# Refining a minibinder against an SCP2 domain protein

The target is an SCP2 domain-containing protein from Betaproteobacteria, and the sequence shown may be a single domain of it. The binder is a 70-residue minibinder.

Target sequence: MNAFPELPWFRAYAAALEKDADFRANCRWFRGRVAFRVDGQACTVAFDDGMVTGVEEGMQGAEYVLSAPRSCWDRLLHADITLLRLYRAGELDIRGRNTEIMKNWKALFWIAEGMKLVAGSGRKD

Starting design: MKKKRVYKITTKFKGGDSLSFTLTLDDDGNVTVEDEDGDVYTRYIDKESDEYKKFLRRIFDFNGNVERIS

This is the structural model for those sequences.
Amino acid sequence: MNAFPELPWFRAYAAALEKDADFRANCRWFRGRVAFRVDGQACTVAFDDGMVTGVEEGMQGAEYVLSAPRSCWDRLLHADITLLRLYRAGELDIRGRNTEIMKNWKALFWIAEGMKLVAGSGRKD
Amino acid sequence: MKKKRVYKITTKFKGGDSLSFTLTLDDDGNVTVEDEDGDVYTRYIDKESDEYKKFLRRIFDFNGNVERIS
């Protein structure tokens, strides 16, 4: 079992996305580096044409930074709540060039939804 | 010469939520986004550049429903 938000967890995330038709359909055009910042810890996942092309510790080269406390991420992973709802509530912050964020909101939404794929593996229901 | 094109872009998400923003394009290459909270962000993109064409294509073709409002 890989512990969120450790690097091996994000490698499992990348593997899960490779097999997910909803992610591919909604993100096939997306290219960018997305950092997931959990309190003082971060990993960055690189995307190209709906594929994960890299997974790294830290935020180097991140074009989009999704930041929140651990408790907020736990809700995203395990509860029936979405990136959009957490963002609107001010609980999760999205940093980057604002015109690019607005342009790519659909992709960012599904990037976050993809995290639920890993959260559900080896777990509840 | 000083014409502006204003669009409302609406993206619908799984579960029924949607997000809207206003996109304003002027003749000078300014691209202005107004989010749902009324916060305004302006970026310049050279209208003769491939970046400008690509930016518009992605917004209009991939991010949701587009409504011209002026």

The site on the target is mostly helical. It combines nonpolar side chains, including Leu84, Met102, Trp105 and Phe109, with charged ones, including Arg85, Arg88, Glu100 and Lys103. All structures and binding effects described here are computed, not measured.

## Step 1: N63E

Asn63, in a binder loop, hydrogen-bonds to the backbone of target Lys103. What does N63E do to the starting design?

Prediction: The variant is predicted to bind more weakly and is dropped. It has no reliable pose, but one plausible reason is that a glutamate side chain cannot donate a hydrogen bond to a backbone carbonyl as asparagine can.

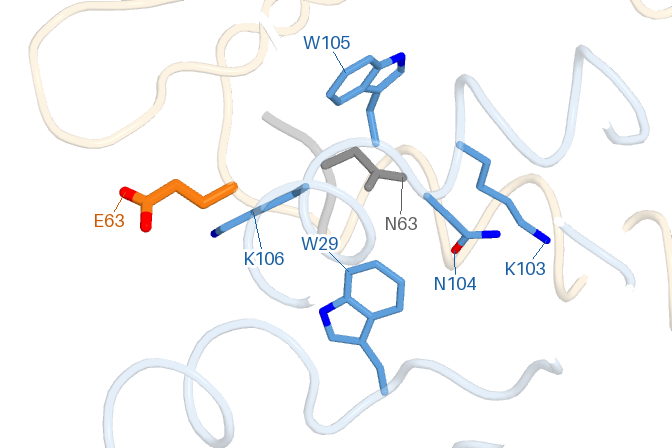
N63E laid onto the earlier pose, with the old side chain gray, the new one orange and target residues, including Lys103 and Lys106, blue. Each close-up shows one of several predicted models, with close polar atoms joined by dashes; the text follows the consensus of the predictions, so the two can differ.

## Step 2: D17Y, S18R and V33L

On binder strand 2, Asp17 forms a salt bridge with target Arg85, and the backbone of Ser18 hydrogen-bonds to target Arg88. Val33, on strand 3, touches target Thr99 and Met102. How do D17Y, S18R and V33L fare together?

Prediction: Predicted binding is far weaker, so the starting design remains the running best. The variant cannot be placed with confidence. Removing an acid and adding a positive charge near two target arginines may be costly, though no single replacement can be blamed.

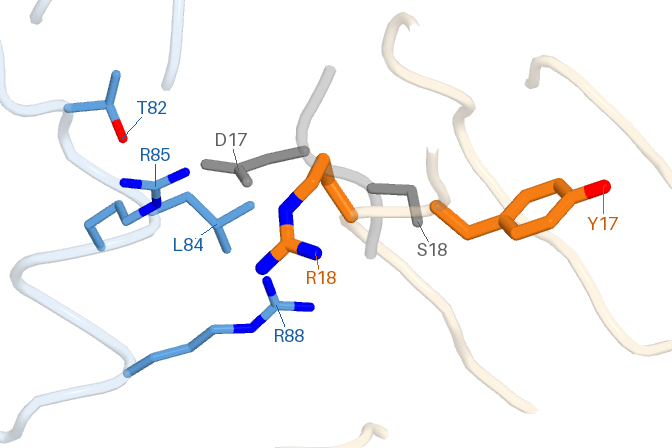
D17Y and S18R laid onto the earlier pose, near target Arg85 and Arg88.

## Step 3: F21Y, Y41F and E51I

The binder's Phe21 (strand 2) rests on target Met102, and its Tyr41 (strand 4) on target Asn98. Its Glu51 (helix) has no consistent partner. What follows from F21Y, Y41F and E51I?

Prediction: The trio comes out far behind in the prediction and is discarded. One hydroxyl is added, another removed and a charge lost, and without a dependable pose the cause stays open.

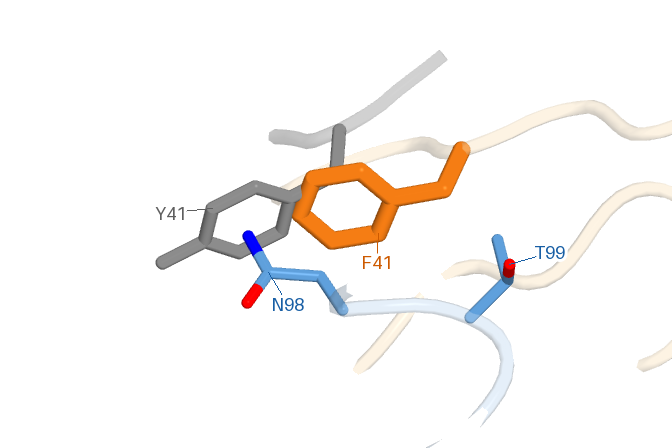
Y41F beside target Asn98 and Thr99.

## Step 4: R43A

Arg43, on binder strand 4, forms a salt bridge with target Glu100 but also lies against the like-charged target Arg97. Does R43A help or hurt?

Prediction: The replacement is predicted to be harmful and is not kept. No trustworthy pose emerges, but the salt bridge and the long side chain's packing may be worth more than relief from repulsion.

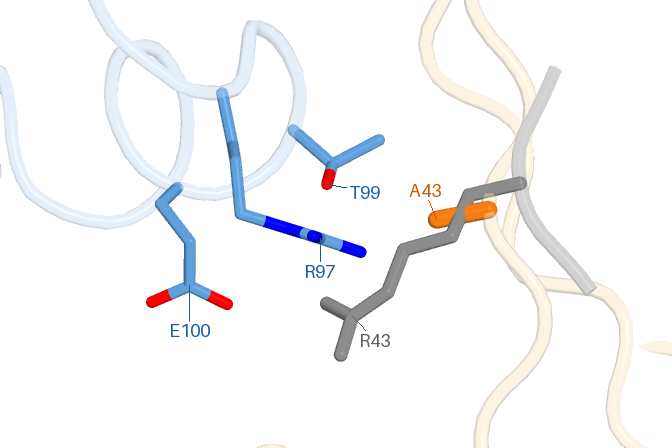
R43A with target Arg97, Thr99 and Glu100.

## Step 5: R57K and F62N

In the binder's helix, Arg57 makes no lasting target contact, while Phe62 leans on target Trp29. What is the effect of R57K with F62N?

Prediction: This design is predicted to bind more tightly and becomes the running best. Binder Asn62 hydrogen-bonds to target Asn104 and to the backbone of target Lys103, while binder Lys57 finds no regular partner. The new polar contacts offer a possible explanation, although neither replacement is tested alone.

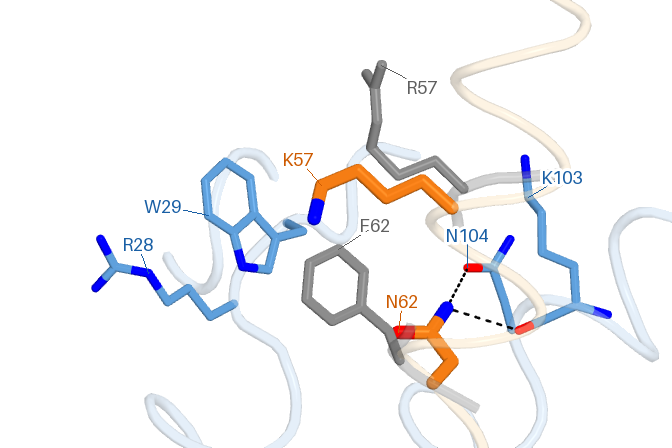
F62N and R57K with target Trp29, Lys103 and Asn104.

## Step 6: L19F

Leu19, on binder strand 2, nestles against target Leu84 and Trp105. How does this nonpolar patch respond to L19F?

Prediction: Predicted binding is weaker, and leucine stays. The ring keeps both partners and also reaches target Met102, but binder Lys14 loses touch with target Phe109. The extra bulk may shift the neighboring strand, so an added contact need not mean a better fit.

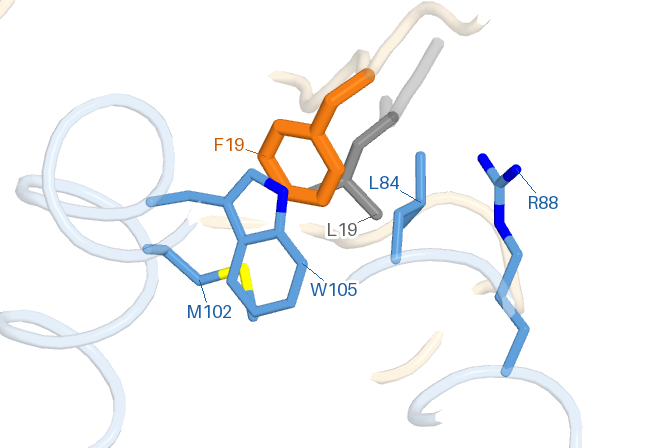
L19F among target Leu84, Met102 and Trp105.

## Step 7: F21Y and F55Y

Binder Phe21 touches target Met102, and Phe55, in the binder's helix, lies against target Thr99 and Lys103. What happens when F21Y and F55Y give each ring a hydroxyl?

Prediction: The variant is predicted to bind far more weakly and is set aside. Its pose is uncertain. Burying a hydroxyl without a hydrogen-bond partner could be the cost, but this step cannot say at which position.

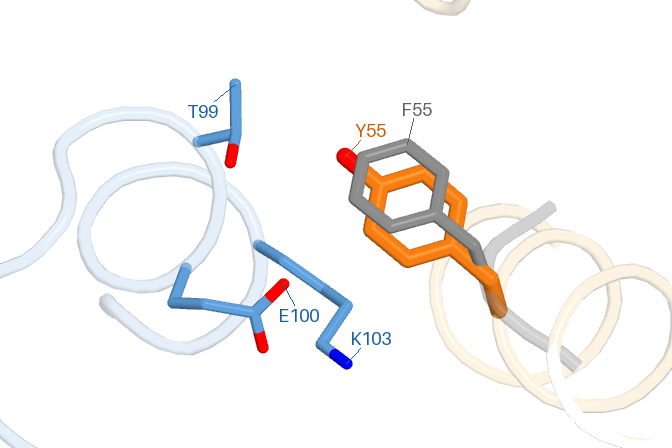
F55Y near target Thr99, Glu100 and Lys103.

## Step 8: S18T and F21Y

Binder Ser18 bonds to target Arg88 through its backbone, and binder Phe21 meets target Met102. Where does the pair S18T and F21Y land?

Prediction: It comes out behind in the prediction, leaving the running best unchanged. Both new residues keep the old contacts, but binder Phe55 parts from target Thr99. A small shift in packing may be responsible, and either replacement could cause it.

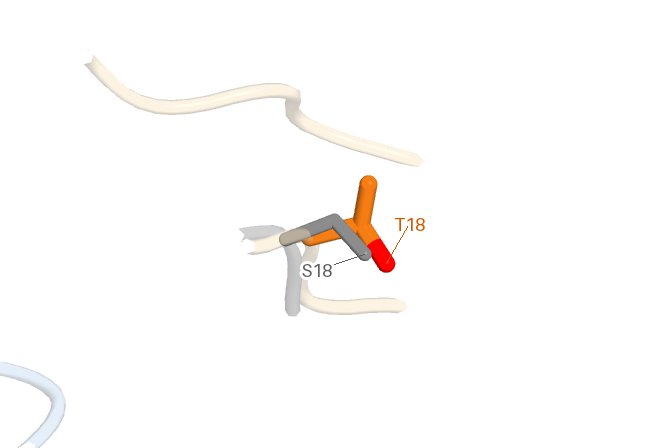
S18T, with no target residue near enough to be drawn.

## Step 9: R43T

In the running best, Arg43 touches target Arg97 and Thr99 and pairs with target Glu100. Threonine generally suits a strand, so how does R43T do?

Prediction: R43T is predicted to be harmful, and arginine is retained. Threonine touches only target Thr99. Elsewhere, binder Glu51 gains a salt bridge with target Arg97, and the backbone of binder Asn62 bonds to target Lys106, apparently without making up the loss. Together with R43A, this suggests that the position needs arginine's reach or charge.

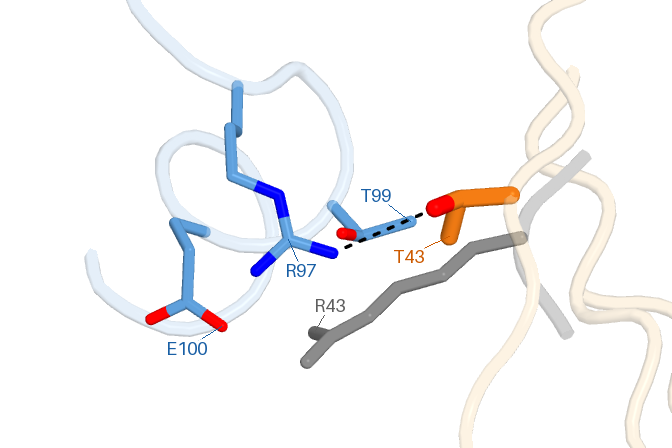
R43T with target Arg97, Thr99 and Glu100.

## Step 10: R58V

Arg58, in the binder's helix, lies against target Trp29 and Lys103. What does the shorter, uncharged side chain of R58V bring?

Prediction: Predicted binding is stronger, and R58V joins the running best. Valine keeps only the contact with target Lys103, while binder Lys54 now sits near the like-charged target Arg31. The benefit may come from removing a positive charge beside a target lysine while still packing against it.

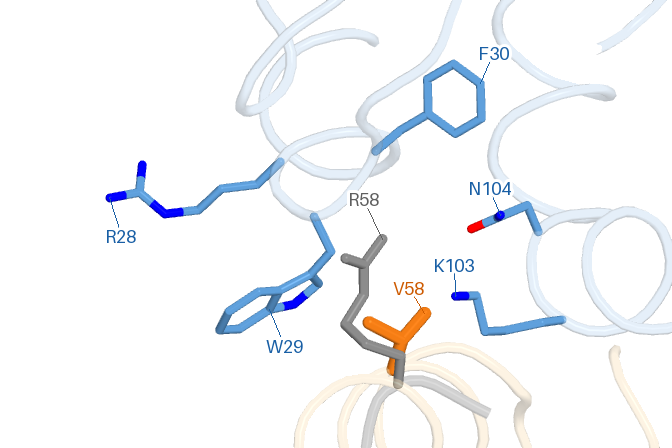
R58V near target Trp29 and Lys103.

## Step 11: F21N and N62D

Binder Phe21 rests on target Met102. In the current model, binder Asn62 touches target Trp29 and hydrogen-bonds to it. What comes of F21N with N62D?

Prediction: Predicted binding is about the same, and neither is adopted. Binder Asn21 still touches target Met102, and binder Asp62 keeps the links to target Trp29 while adding a salt bridge with target Arg28. The binder's Asp17, Lys54 and Ile59 gain contacts with the target's Leu84, Trp29 and Met102, respectively. These gains may offset the loss of a ring, or both replacements may be neutral.

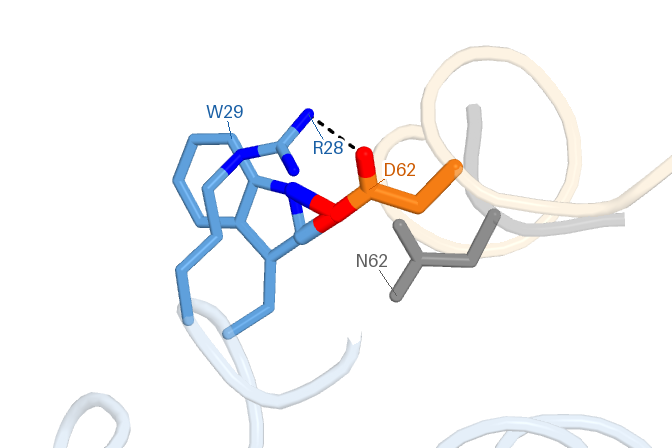
N62D beside target Arg28 and Trp29.

## Step 12: D17E

Binder Asp17 lies against target Arg85 in a salt bridge. D17E keeps the charge and adds one methylene. Does the length matter?

Prediction: The variant is predicted to bind more tightly and takes over as the running best. Glutamate hydrogen-bonds to target Thr82 and lies along target Thr82, Leu84 and Arg85. Binder Phe13 gains contact with target Lys106, while binder Lys14 stops packing against target Glu113. The longer acid probably helps by reaching more surface while staying near the arginine.

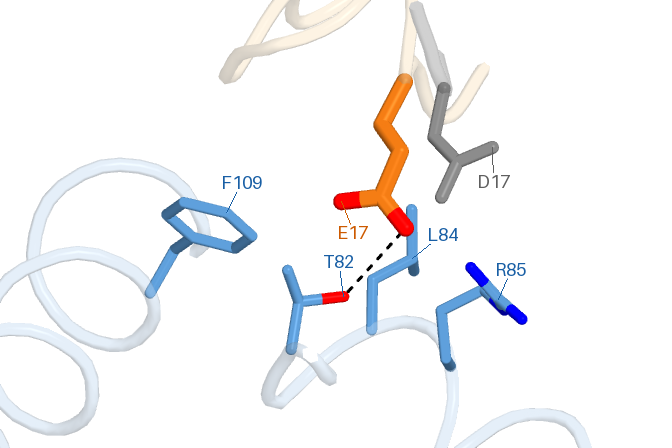
D17E with target Thr82, Leu84 and Arg85.

## Step 13: T11I, F21Y and V31I

The binder's Thr11 (strand 1) touches target Lys106, its Phe21 touches target Met102, and its Val31 (strand 3) has no persistent target contact. What do T11I, F21Y and V31I do together?

Prediction: They come out ahead in the prediction, and all three are carried forward. Their own target partners are unchanged. Binder Arg43 gains a hydrogen bond to target Thr99, while binder Phe13 and Val33 lose contact with target Lys106 and Thr99, respectively. These contacts do not clearly explain the gain. F21Y also appears in the losing steps 3, 7 and 8, a warning against judging one replacement from its group.

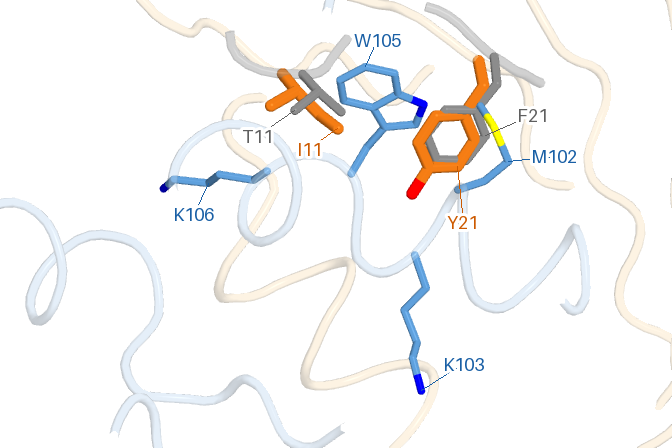
T11I and F21Y near target Met102 and Lys106.

## Step 14: K54R

Lys54, in the binder's helix, now has no stable contact with the target. What changes with K54R?

Prediction: The replacement is predicted to be harmless but no improvement, so lysine stays. Arginine hydrogen-bonds to the backbone of target Trp29 and forms a salt bridge with target Asp49, yet also approaches target Arg31. Repulsion and the cost of shedding water may cancel the new bonds.

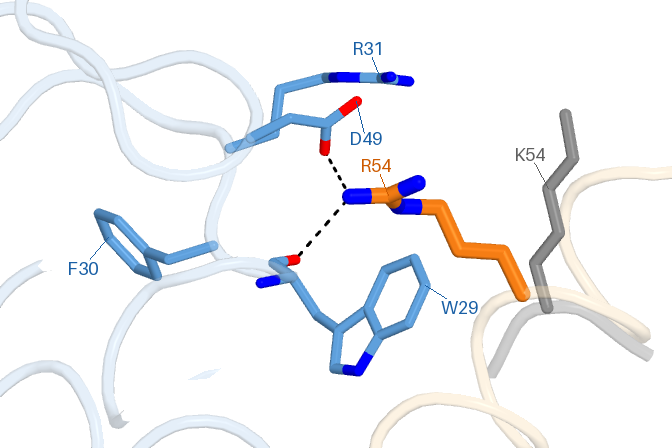
K54R with target Trp29, Arg31 and Asp49.

## Step 15: F13L

Phe13, on binder strand 1, sits among target Leu84, Trp105 and Phe109. What happens when F13L removes its ring?

Prediction: The two designs come out about level in the prediction, and the running best stands. Leucine keeps target Leu84 and Phe109 and trades target Trp105 for Lys106. Nonpolar bulk may matter more here than aromaticity.

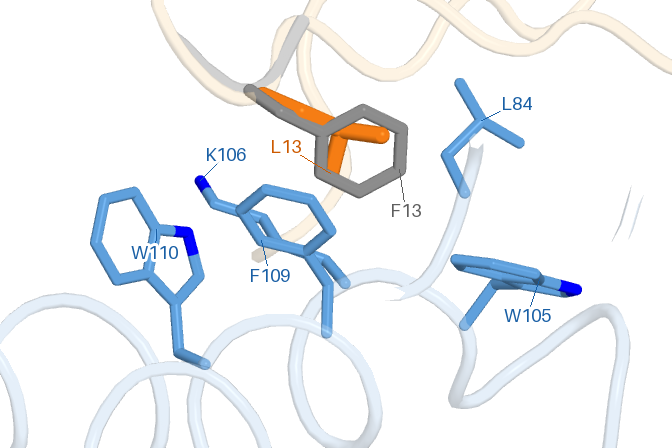
F13L among target Leu84, Trp105, Lys106 and Phe109.

## Step 16: E17K and E36S

Binder Glu17 engages target Thr82 and Leu84 and forms a salt bridge with target Arg85. Glu36, in a binder loop, pairs with target Arg88. How do E17K and E36S fare?

Prediction: Predicted binding is far weaker, and both glutamates stay. No reliable pose is found. The pair removes two acids that face target arginines and puts a positive charge in place of one, which probably spoils the charge match, though each replacement's share is unknown.

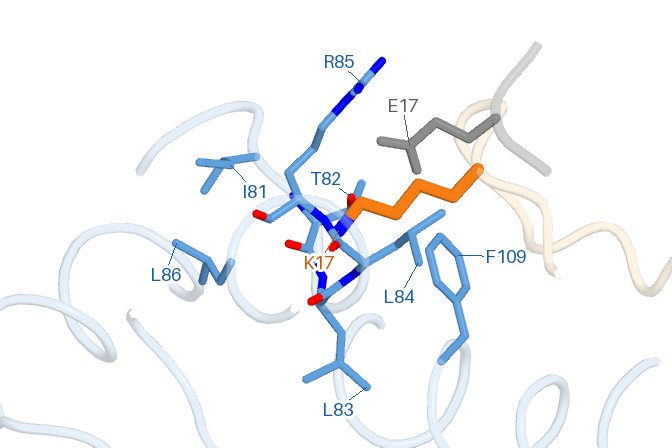
E17K laid onto the earlier pose, near target Thr82, Leu84 and Arg85.

## Step 17: S18T, L19F and D39N

The backbone of binder Ser18 bonds to target Arg88, binder Leu19 touches target Trp105, and binder Asp39 (strand 4) has no regular partner. What is the result of S18T, L19F and D39N?

Prediction: The variant is predicted to bind far more weakly and is discarded. The backbone bond survives and binder Asn39 stays unengaged. Binder Phe19 adds target Leu84 and Met102, and binder Val33 regains target Thr99. However, the binder's Ile11, Lys14 and Glu17 lose packing with the target's Lys106, Trp110 and Thr82, respectively. This echoes the possible crowding in step 6, though the other two replacements may contribute.

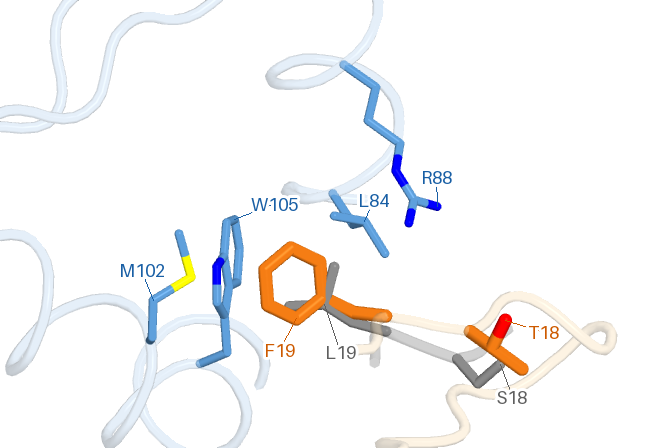
L19F and S18T with target Leu84, Arg88, Met102 and Trp105.

## Step 18: F13M

Binder Phe13 contacts target Leu84, Trp105 and Phe109. How does the flexible side chain of F13M compare?

Prediction: Predicted binding is essentially unchanged, and phenylalanine is kept. Methionine reaches the same partners, although binder Glu17 no longer packs against target Arg85. As with leucine, another sizable nonpolar side chain seems to serve.

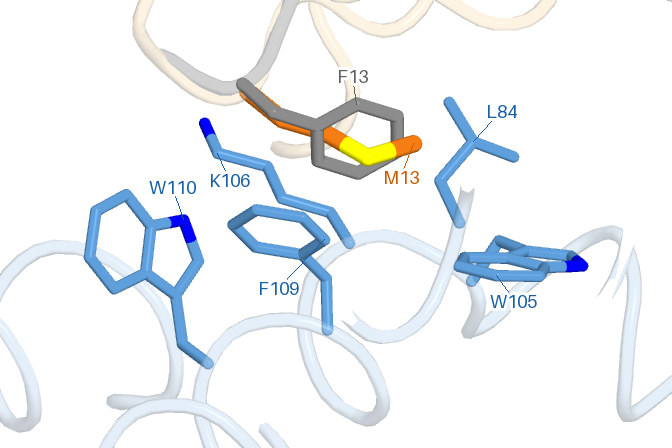
F13M among target Leu84, Trp105 and Phe109.

## The final design and what the target wants

The overall best is the design from step 13, which carries T11I, D17E, F21Y, V31I, R57K, R58V and F62N. It comes out far ahead of the start in the prediction, and its interface is modelled with confidence.

Final design: MKKKRVYKITIKFKGGESLSYTLTLDDDGNITVEDEDGDVYTRYIDKESDEYKKFLKVIFDNNGNVERIS

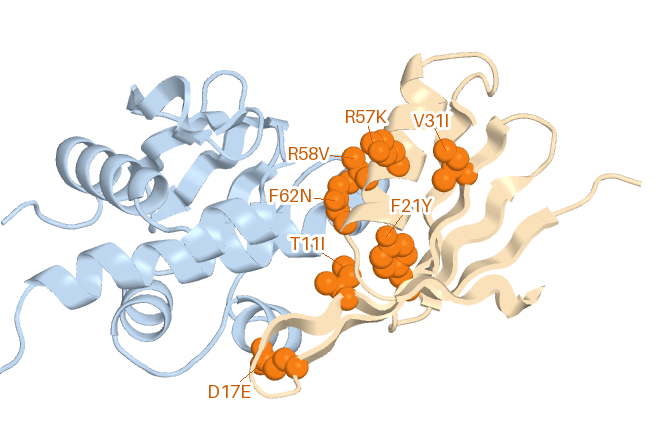
The final complex, with the target pale blue, the binder pale orange and the side chains that differ from the start as orange spheres.

The predictions favor a nonpolar center against target Leu84, Trp105 and Phe109. Binder position 13 accepts phenylalanine, leucine or methionine, while position 19 does better with leucine than with phenylalanine. Alongside, binder Tyr21 and Val33 cover target Met102, and binder Ile11 meets target Lys106.

Around this center, the predictions favor complementary charges. Binder position 17 prefers glutamate to aspartate beside target Thr82 and Arg85, binder Glu36 faces target Arg88, and binder Arg43 reaches target Glu100.

Along the helix, the favored design packs its Phe55, Val58 and Ile59 against target Lys103, with valine preferred to arginine at 58. Its Asn62, adopted only as part of a pair, touches target Trp29, and its Asn63 bonds to the target backbone.

The predictions argue against shortening binder Arg43, placing glutamate at 63 or putting phenylalanine at 19. On the evidence of combined replacements only, they also disfavor removing acids or adding positive charge opposite target Arg85 and Arg88.